# Mutating a minibinder against a fungal protein

The target is a ribosomal protein/NADH dehydrogenase domain-containing protein from Basidiomycota. Its binding site spans a helical surface and neighbouring strands, mixing nonpolar and charged side chains.

Target sequence: MSNFAKQIPKAVREIRLQFCQSSAASAGVRQFVQSSYPAVKASNPDLKFLIREASNVSPRAFVRFERGVESEAQLANLSDAEVGKVLSTLVNQQTGKL

Starting minibinder, 73 residues: GSIYGWFVLIQEKKSKNDYETKFIDVKSKEEALKIAREYRKKGKFAVVFPKDLGGFSNEEQERLAEEVEKELQ

Co-folded model of the target and the binder:
């Protein structure tokens, strides 16, 4: 279990991961979901953690914060560990934090 | 946009510190919900998501996912 699941700021309202189940570019995202999704939901029960699988999509992450602010990151060709690192960076890009 | 299938993400504990997470692909929402409810009745992790052809906006996808989770409640 990565520390990512326990360090998501409360200002984060939604994480959405987009990927294709079959593409090589999405392999790391699929592995991250398999290794981490249950732990993230268990540690953050009020977090909307949504998975979108769609044909031939480039893997991306979207994070929505309080007040509707969104940030996006590309996840193509990243390893499981690298996906976790990018997501950690993305969830800490809060705007309006005091 | 159109939905072409559904998947269920399930997790089973194999041993104390060993879990197996699987994607189960099905064609209908009803079958996906049935599988997820069966796992949840046993106290096991399960969630359901639609598979789409890329025509839904981010907001439409969020709404679909929320609707499905509400139906699992």

Every structure and binding outcome here is predicted, not measured. Each variant is made from, and compared with, the current lead, meaning the best design so far. Mutations are always in the binder, and target residues are marked as such.

## Phe23Tyr, Phe45Lys, Asp52Pro, Asn58Ala

Are these mutations likely to hurt the interaction? Yes, predicted binding is far worse, and no reliable pose emerges.

In the starting design, Asp52 forms a salt bridge with target Arg52 and a backbone hydrogen bond with target Glu53. Proline has neither a charge nor a backbone NH, although the other mutations also alter contact residues and may share the blame.

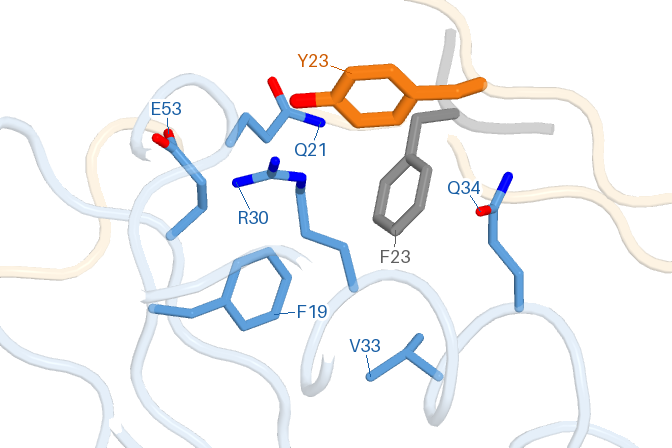
Phe23Tyr overlaid on the earlier pose, with the old side chain gray, the new one orange, and target residues including Phe19, Val33 and Gln34 blue. Only one of the repeated predictions is pictured each time, with dashes for its possible hydrogen bonds; the text goes by what most predictions agree on, which may be fewer bonds.

## Glu31Ser, Phe45Thr

Do Glu31Ser and Phe45Thr leave binding better or worse? Far worse, by prediction.

The binder cannot be placed with confidence. Glu31 has no lasting target contact in the current lead, whereas Phe45 rests against target Tyr37 and Pro38, so losing that ring is the likelier cause.

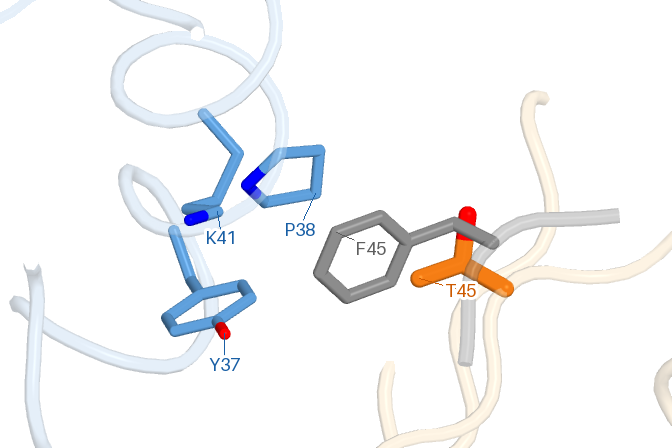
Phe45Thr beside target Tyr37, Pro38 and Lys41.

## Thr21Met, Phe23Trp, Phe56Met, Gln61Phe

Consider this set: does it raise, lower or preserve binding? It raises predicted binding, and the variant becomes the current lead.

Met21 trades a hydrogen bond to target Gln34 for contact with target Pro38. Trp23 lies across target Phe19, Gln21, Ile51 and Glu53, and the Met56 backbone bonds to target Arg52. Phe61 gives up glutamine's hydrogen bond but covers target Arg16, Leu50 and Arg52. Broader packing plausibly helps, though no mutation is isolated.

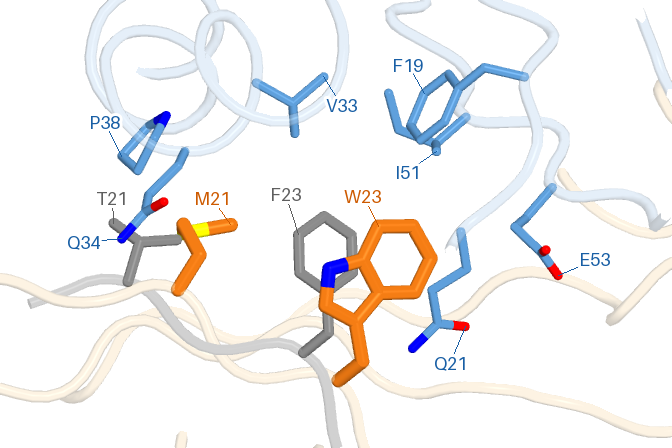
Phe23Trp and Thr21Met with target Phe19, Gln21, Gln34, Pro38 and Glu53.

## Trp23Tyr, Asp52Pro

Are Trp23Tyr and Asp52Pro likely to hurt? Yes, computed binding falls sharply.

The pose becomes uncertain. Tyrosine offers less surface than tryptophan, and proline cannot keep the salt bridge to target Arg52, so either could be responsible.

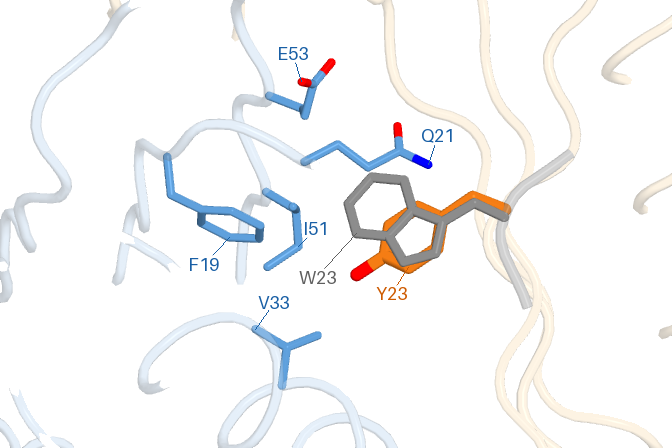
Trp23Tyr overlaid on the earlier pose, near target Phe19, Gln21 and Glu53.

## Leu9Ile, Lys51Asp, Asp52Leu, Phe61Ile

Does this variant bind better or worse than the current lead? Much worse, the prediction says.

Without a trustworthy pose, only the old contacts offer clues. Leu52 lacks the charge that pairs with target Arg52, and Ile61 lacks the ring that lies against it.

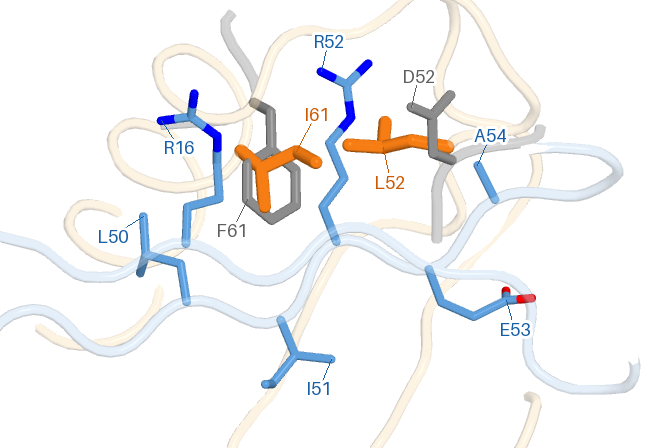
Phe61Ile and Asp52Leu overlaid on the earlier pose, near target Arg16, Leu50 and Arg52.

## Gln11Phe, Asn58Asp

Do Gln11Phe and Asn58Asp raise, lower or preserve binding? They raise predicted binding greatly, and both are carried forward.

Gln11 only grazes target Pro38, but Phe11 settles against target Val33, Gln34, Tyr37 and Pro38, a largely nonpolar patch suited to a ring. Position 58 exchanges packing on target Arg16 for a salt bridge with target Arg52. Both may contribute, as may new contacts from Tyr19 to target Gln34 and Pro38.

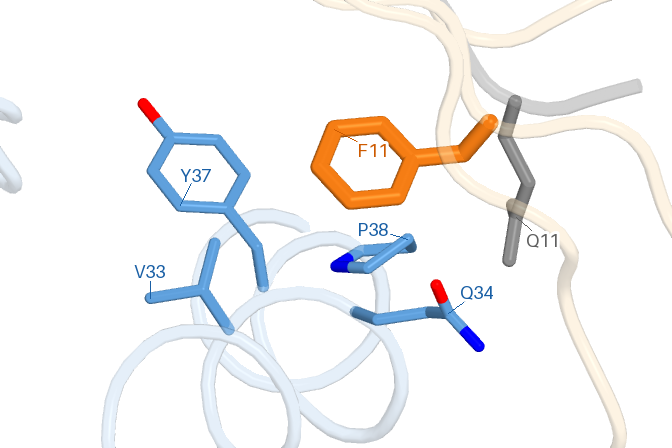
Gln11Phe with target Val33, Gln34, Tyr37 and Pro38.

## Phe11Val, Asp52Glu

Would Phe11Val and Asp52Glu hurt the interaction? Yes, they are expected to weaken it.

Val11 reaches only target Pro38, while Glu52 keeps the salt bridge to target Arg52. That points toward lost packing at position 11, without clearing the longer acid.

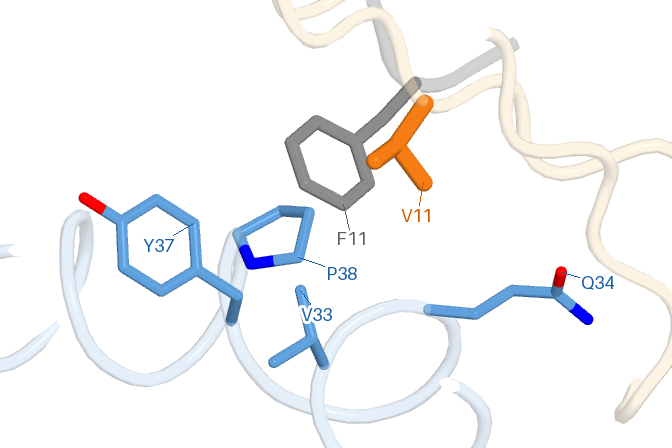
Phe11Val with target Val33, Gln34, Tyr37 and Pro38.

## Phe11Val, Glu20Gly, Phe49Asn, Asp52Ala

Is binding better or worse with these mutations? Far worse, as modelled.

Val11 again covers little of the helix, and now Ala52 loses the salt bridge too, which may deepen the drop. Asn49 replaces ring packing with a hydrogen bond to the backbone of target Ile51. Position 20 stays peripheral.

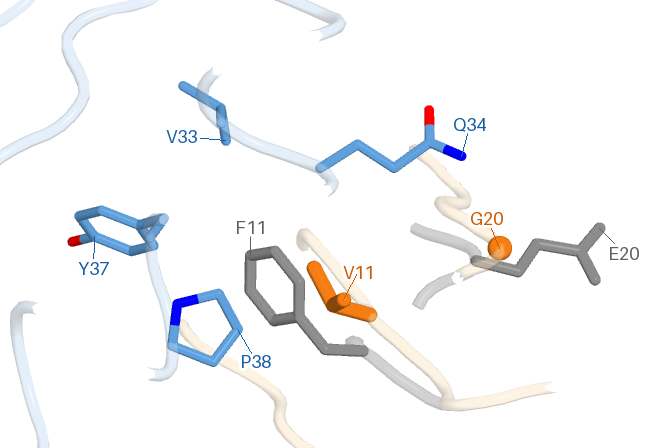
Phe11Val and Glu20Gly near target Val33, Gln34, Tyr37 and Pro38.

## Tyr19Ser, Met56Phe

Consider Tyr19Ser with Met56Phe: does binding rise, fall or hold? It is predicted to fall.

Ser19 adds a hydrogen bond to target Gln34 but no longer leans on target Pro38. Phe56 keeps the backbone bond to target Arg52 and adds packing, so uncovering the proline is a plausible cost.

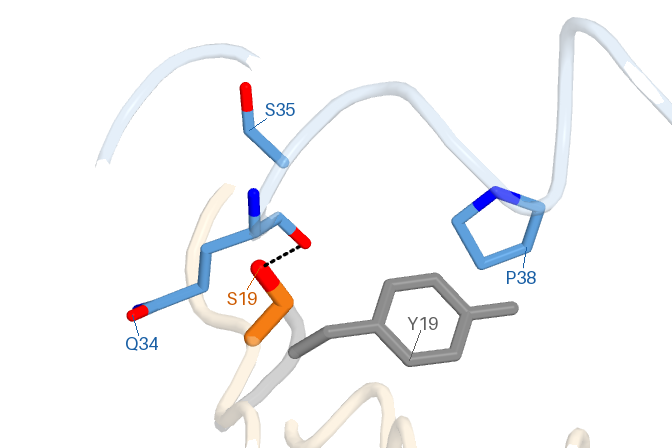
Tyr19Ser beside target Gln34, Ser35 and Pro38.

## Phe11Arg, Phe61Glu

Are Phe11Arg and Phe61Glu likely to do harm? Yes, the predicted loss is large.

No dependable pose remains. Charged groups replace the rings covering target Val33, Tyr37 and Leu50, and burying charge against such surfaces is probably costly.

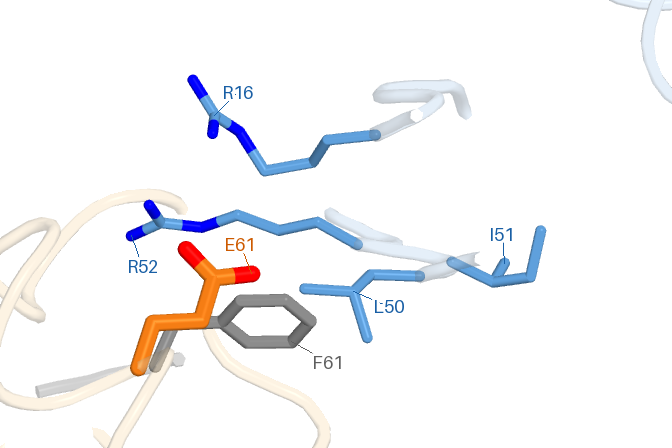
Phe61Glu overlaid on the earlier pose, near target Arg16, Leu50, Ile51 and Arg52.

## Phe49Gly, Lys51Arg

Do Phe49Gly and Lys51Arg leave binding better or worse? Better, by prediction, making this the current lead.

Gly49 gives up packing against target Tyr37, Leu50 and Ile51, and Arg51 loses lysine's salt bridge to target Glu53. Elsewhere, Met21 reaches target Arg30, Val47 meets target Ile51, and Asp52 pairs backbones with target Ser55. The binder may seat differently, but the contacts do not clearly explain the gain.

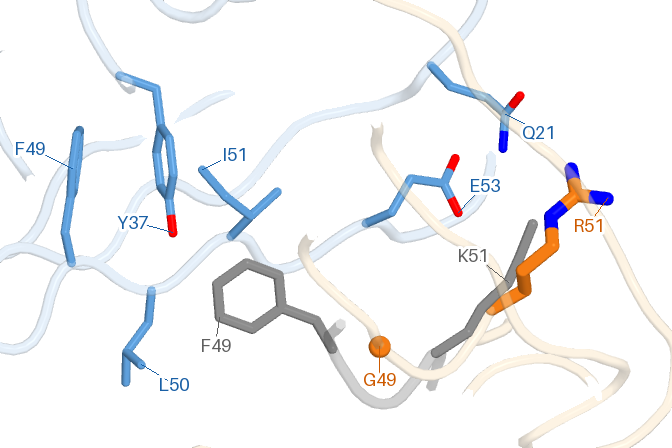
Phe49Gly and Lys51Arg with target Gln21, Tyr37, Leu50, Ile51 and Glu53.

## Met21Phe, Asp52Gln

Do Met21Phe and Asp52Gln raise, lower or preserve binding? They lower computed binding.

Phe21 loses methionine's contact with target Val33. Neutral Gln52 keeps the backbone bond to target Ser55 but not the salt bridge to target Arg52. Either loss could matter.

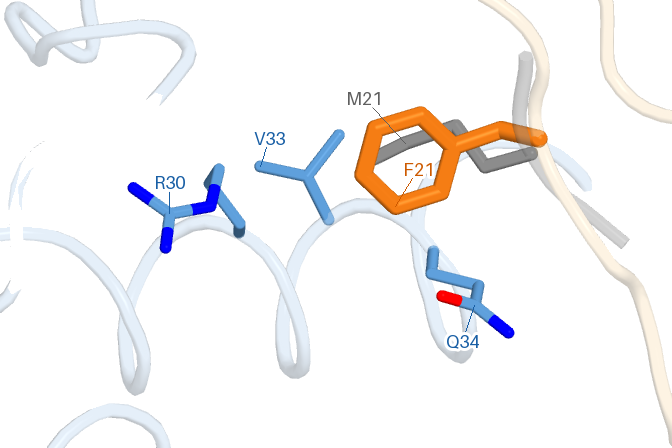
Met21Phe beside target Arg30, Val33 and Gln34.

## Phe7Gly, Phe11Trp, Met56Tyr, Phe61Ile

Is this combination likely to hurt? Yes, severely, according to the prediction.

Trp11 still covers the helical patch and adds hydrogen bonds. However, Gly7 leaves target Glu53, Tyr56 loses the backbone bond to target Arg52, and Ile61 no longer reaches target Arg16 or Leu50. Amid those losses, tryptophan's own effect is unknown.

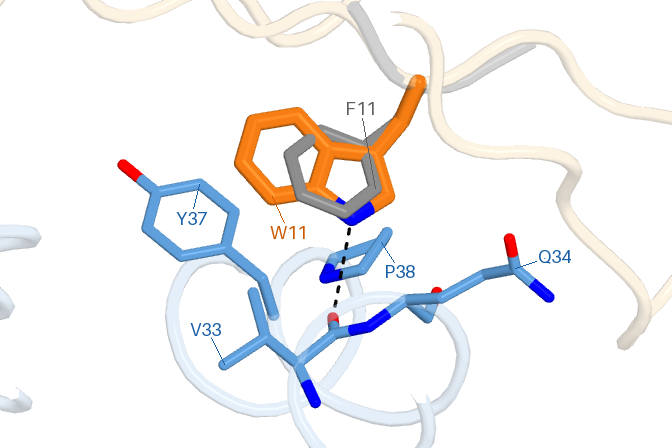
Phe11Trp with target Val33, Gln34, Tyr37 and Pro38.

## Phe11Ile, Trp23Thr, Asp25His, Phe45Trp

Does this variant bind better or worse than the current lead? Worse, as computed.

Ile11 loses target Gln34, Trp45 loses target Lys41, and Thr23 leaves target Phe19 while merely brushing target Gln21 and Glu53. His25 shifts a hydrogen bond from target Gln21 to target Glu53. Thinner packing is a reasonable explanation.

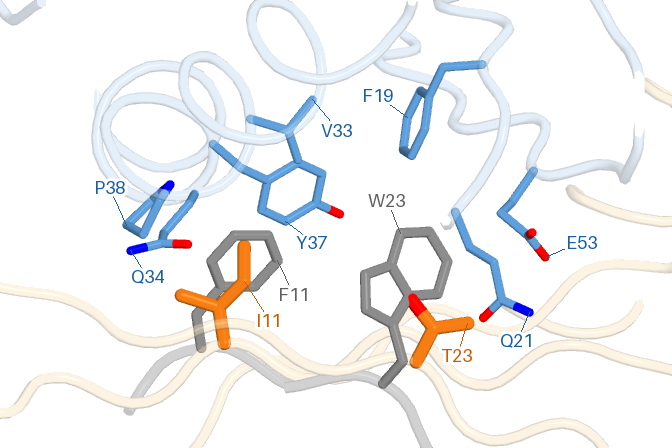
Phe11Ile and Trp23Thr with target Phe19, Gln21, Val33, Tyr37 and Pro38.

## Met21Ala, Trp23Tyr

Consider Met21Ala with Trp23Tyr: does binding rise, fall or hold? Predicted binding falls steeply.

Ala21 no longer reaches target Arg30 or Val33, and Tyr23 packs only against target Gln21. Shrinking these neighbours together probably leaves the binder's second strand poorly supported.

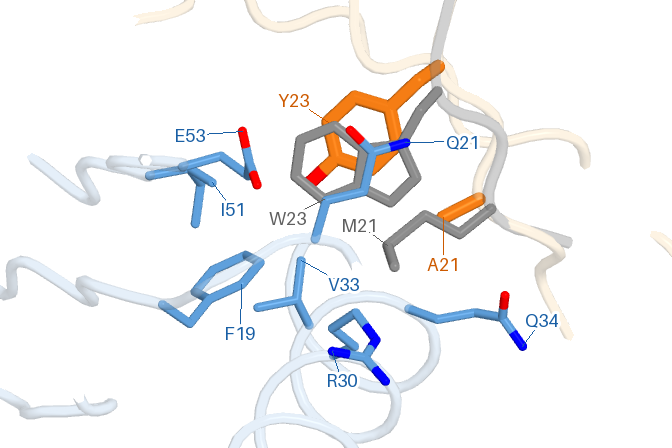
Trp23Tyr and Met21Ala with target Phe19, Gln21, Arg30, Val33 and Gln34.

## Tyr19Arg, Val47Met, Gly54Asn, Glu62Lys

Would these mutations hurt the interaction? Yes, modelled binding weakens.

Glu62 pairs with target Arg16 and Arg64 while sitting near target Glu14 and Glu70; lysine reverses those attractions and repulsions. Arg19 and Met47 retain their predecessors' contacts, and Asn54 meets target Val57. The contacts reveal no clear cause.

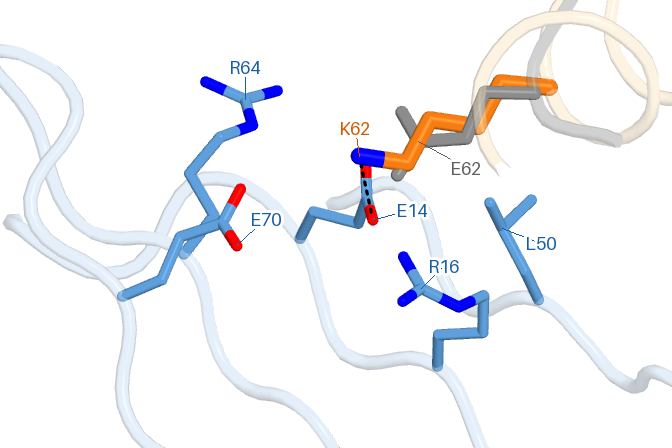
Glu62Lys among target Glu14, Arg16, Leu50, Arg64 and Glu70.

## Tyr19Ile, Glu62Lys

Do Tyr19Ile and Glu62Lys leave binding better or worse? Neither: predicted binding is about equal, and the current lead stays.

Ile19 preserves contact with target Gln34 and Pro38, while Lys62 again switches charge partners. This mixed patch seems to accept either sign, suggesting that the previous variant suffers from its other mutations.

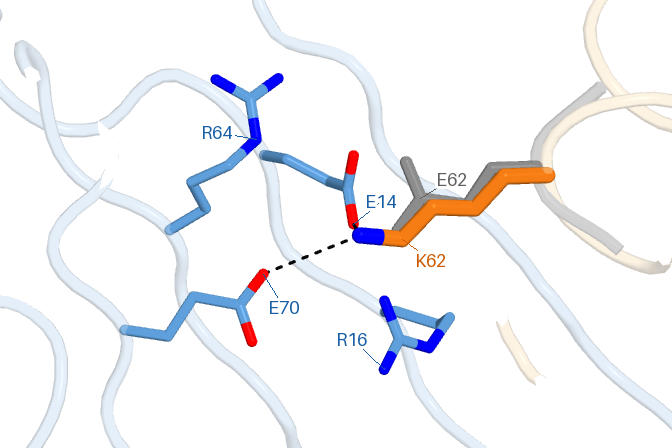
Glu62Lys among target Glu14, Arg16, Arg64 and Glu70.

## Trp23Leu, Glu62His

Do Trp23Leu and Glu62His raise, lower or preserve binding? They are expected to lower it.

Leu23 loses target Phe19 and Glu53. His62 trades salt bridges for hydrogen bonds and packing with target Glu14 and Arg16. Since position 62 appears tolerant, removing tryptophan is the stronger suspect.

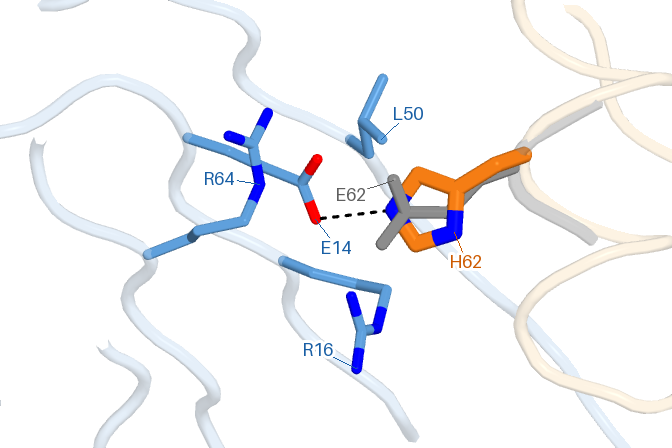
Glu62His with target Glu14, Arg16, Leu50 and Arg64.

## Asn17Gln, Asp58Glu, Phe61Val, Glu62Asp

Is this set likely to hurt? Yes, predicted binding declines.

Val61 scarcely reaches target Arg52, and Glu58 leaves target Arg16 and Arg52 for target Arg60. Asp52 and Met56 also lose their bonds to target Arg52, which now pairs with Asp62. This rearrangement probably matters more than peripheral position 17.

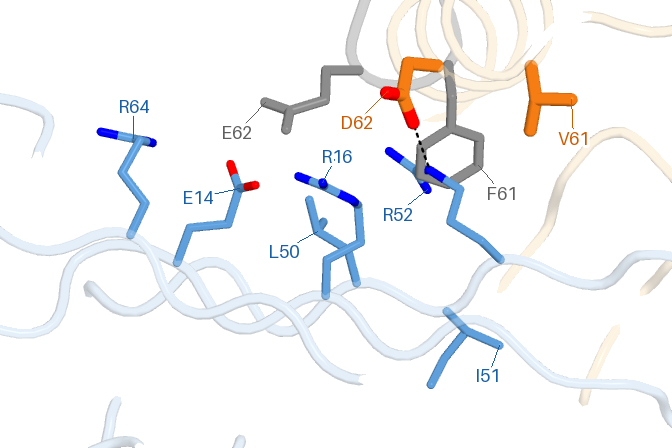
Glu62Asp and Phe61Val with target Glu14, Arg16, Leu50, Arg52 and Arg64.

## What this target wants from a binder

The best design carries Gln11Phe, Thr21Met, Phe23Trp, Phe49Gly, Lys51Arg, Phe56Met, Asn58Asp and Gln61Phe. It is predicted to bind far better than the start, with a confidently modelled interface.

Final sequence: GSIYGWFVLIFEKKSKNDYEMKWIDVKSKEEALKIAREYRKKGKFAVVGPRDLGGMSDEEFERLAEEVEKELQ

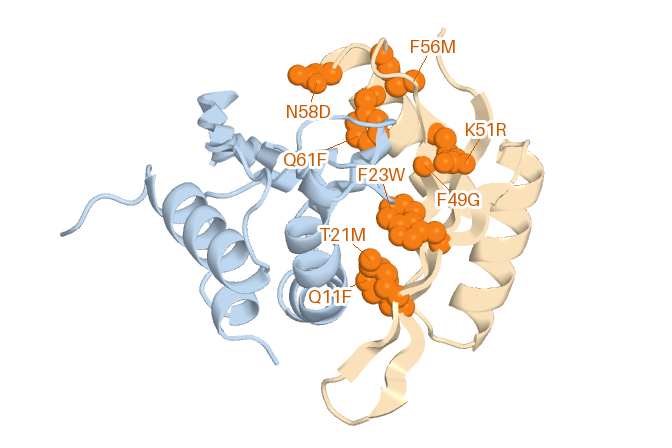
The final complex, with the target pale blue, the binder pale orange, and side chains that differ from the start as orange spheres.

Along the target's helical surface, the predictions favor substantial nonpolar side chains: Phe11 over target Val33, Tyr37 and Pro38, flanked by Phe45, flexible Met21, and tyrosine or isoleucine at position 19. Toward the strands they favor broad rings, with Trp23 against target Phe19 and Phe61 across target Arg16, Leu50 and Arg52. The short acids Asp52 and Asp58 complement target Arg52.

Binder position 62 appears to accept either charge, and position 49 needs no ring, at least alongside Arg51. Because mutations always come in groups, these preferences remain inferences. The predictions argue against shrinking binder positions 11, 21, 23, 45 or 61, putting charge at 11, 45 or 61, and replacing Asp52.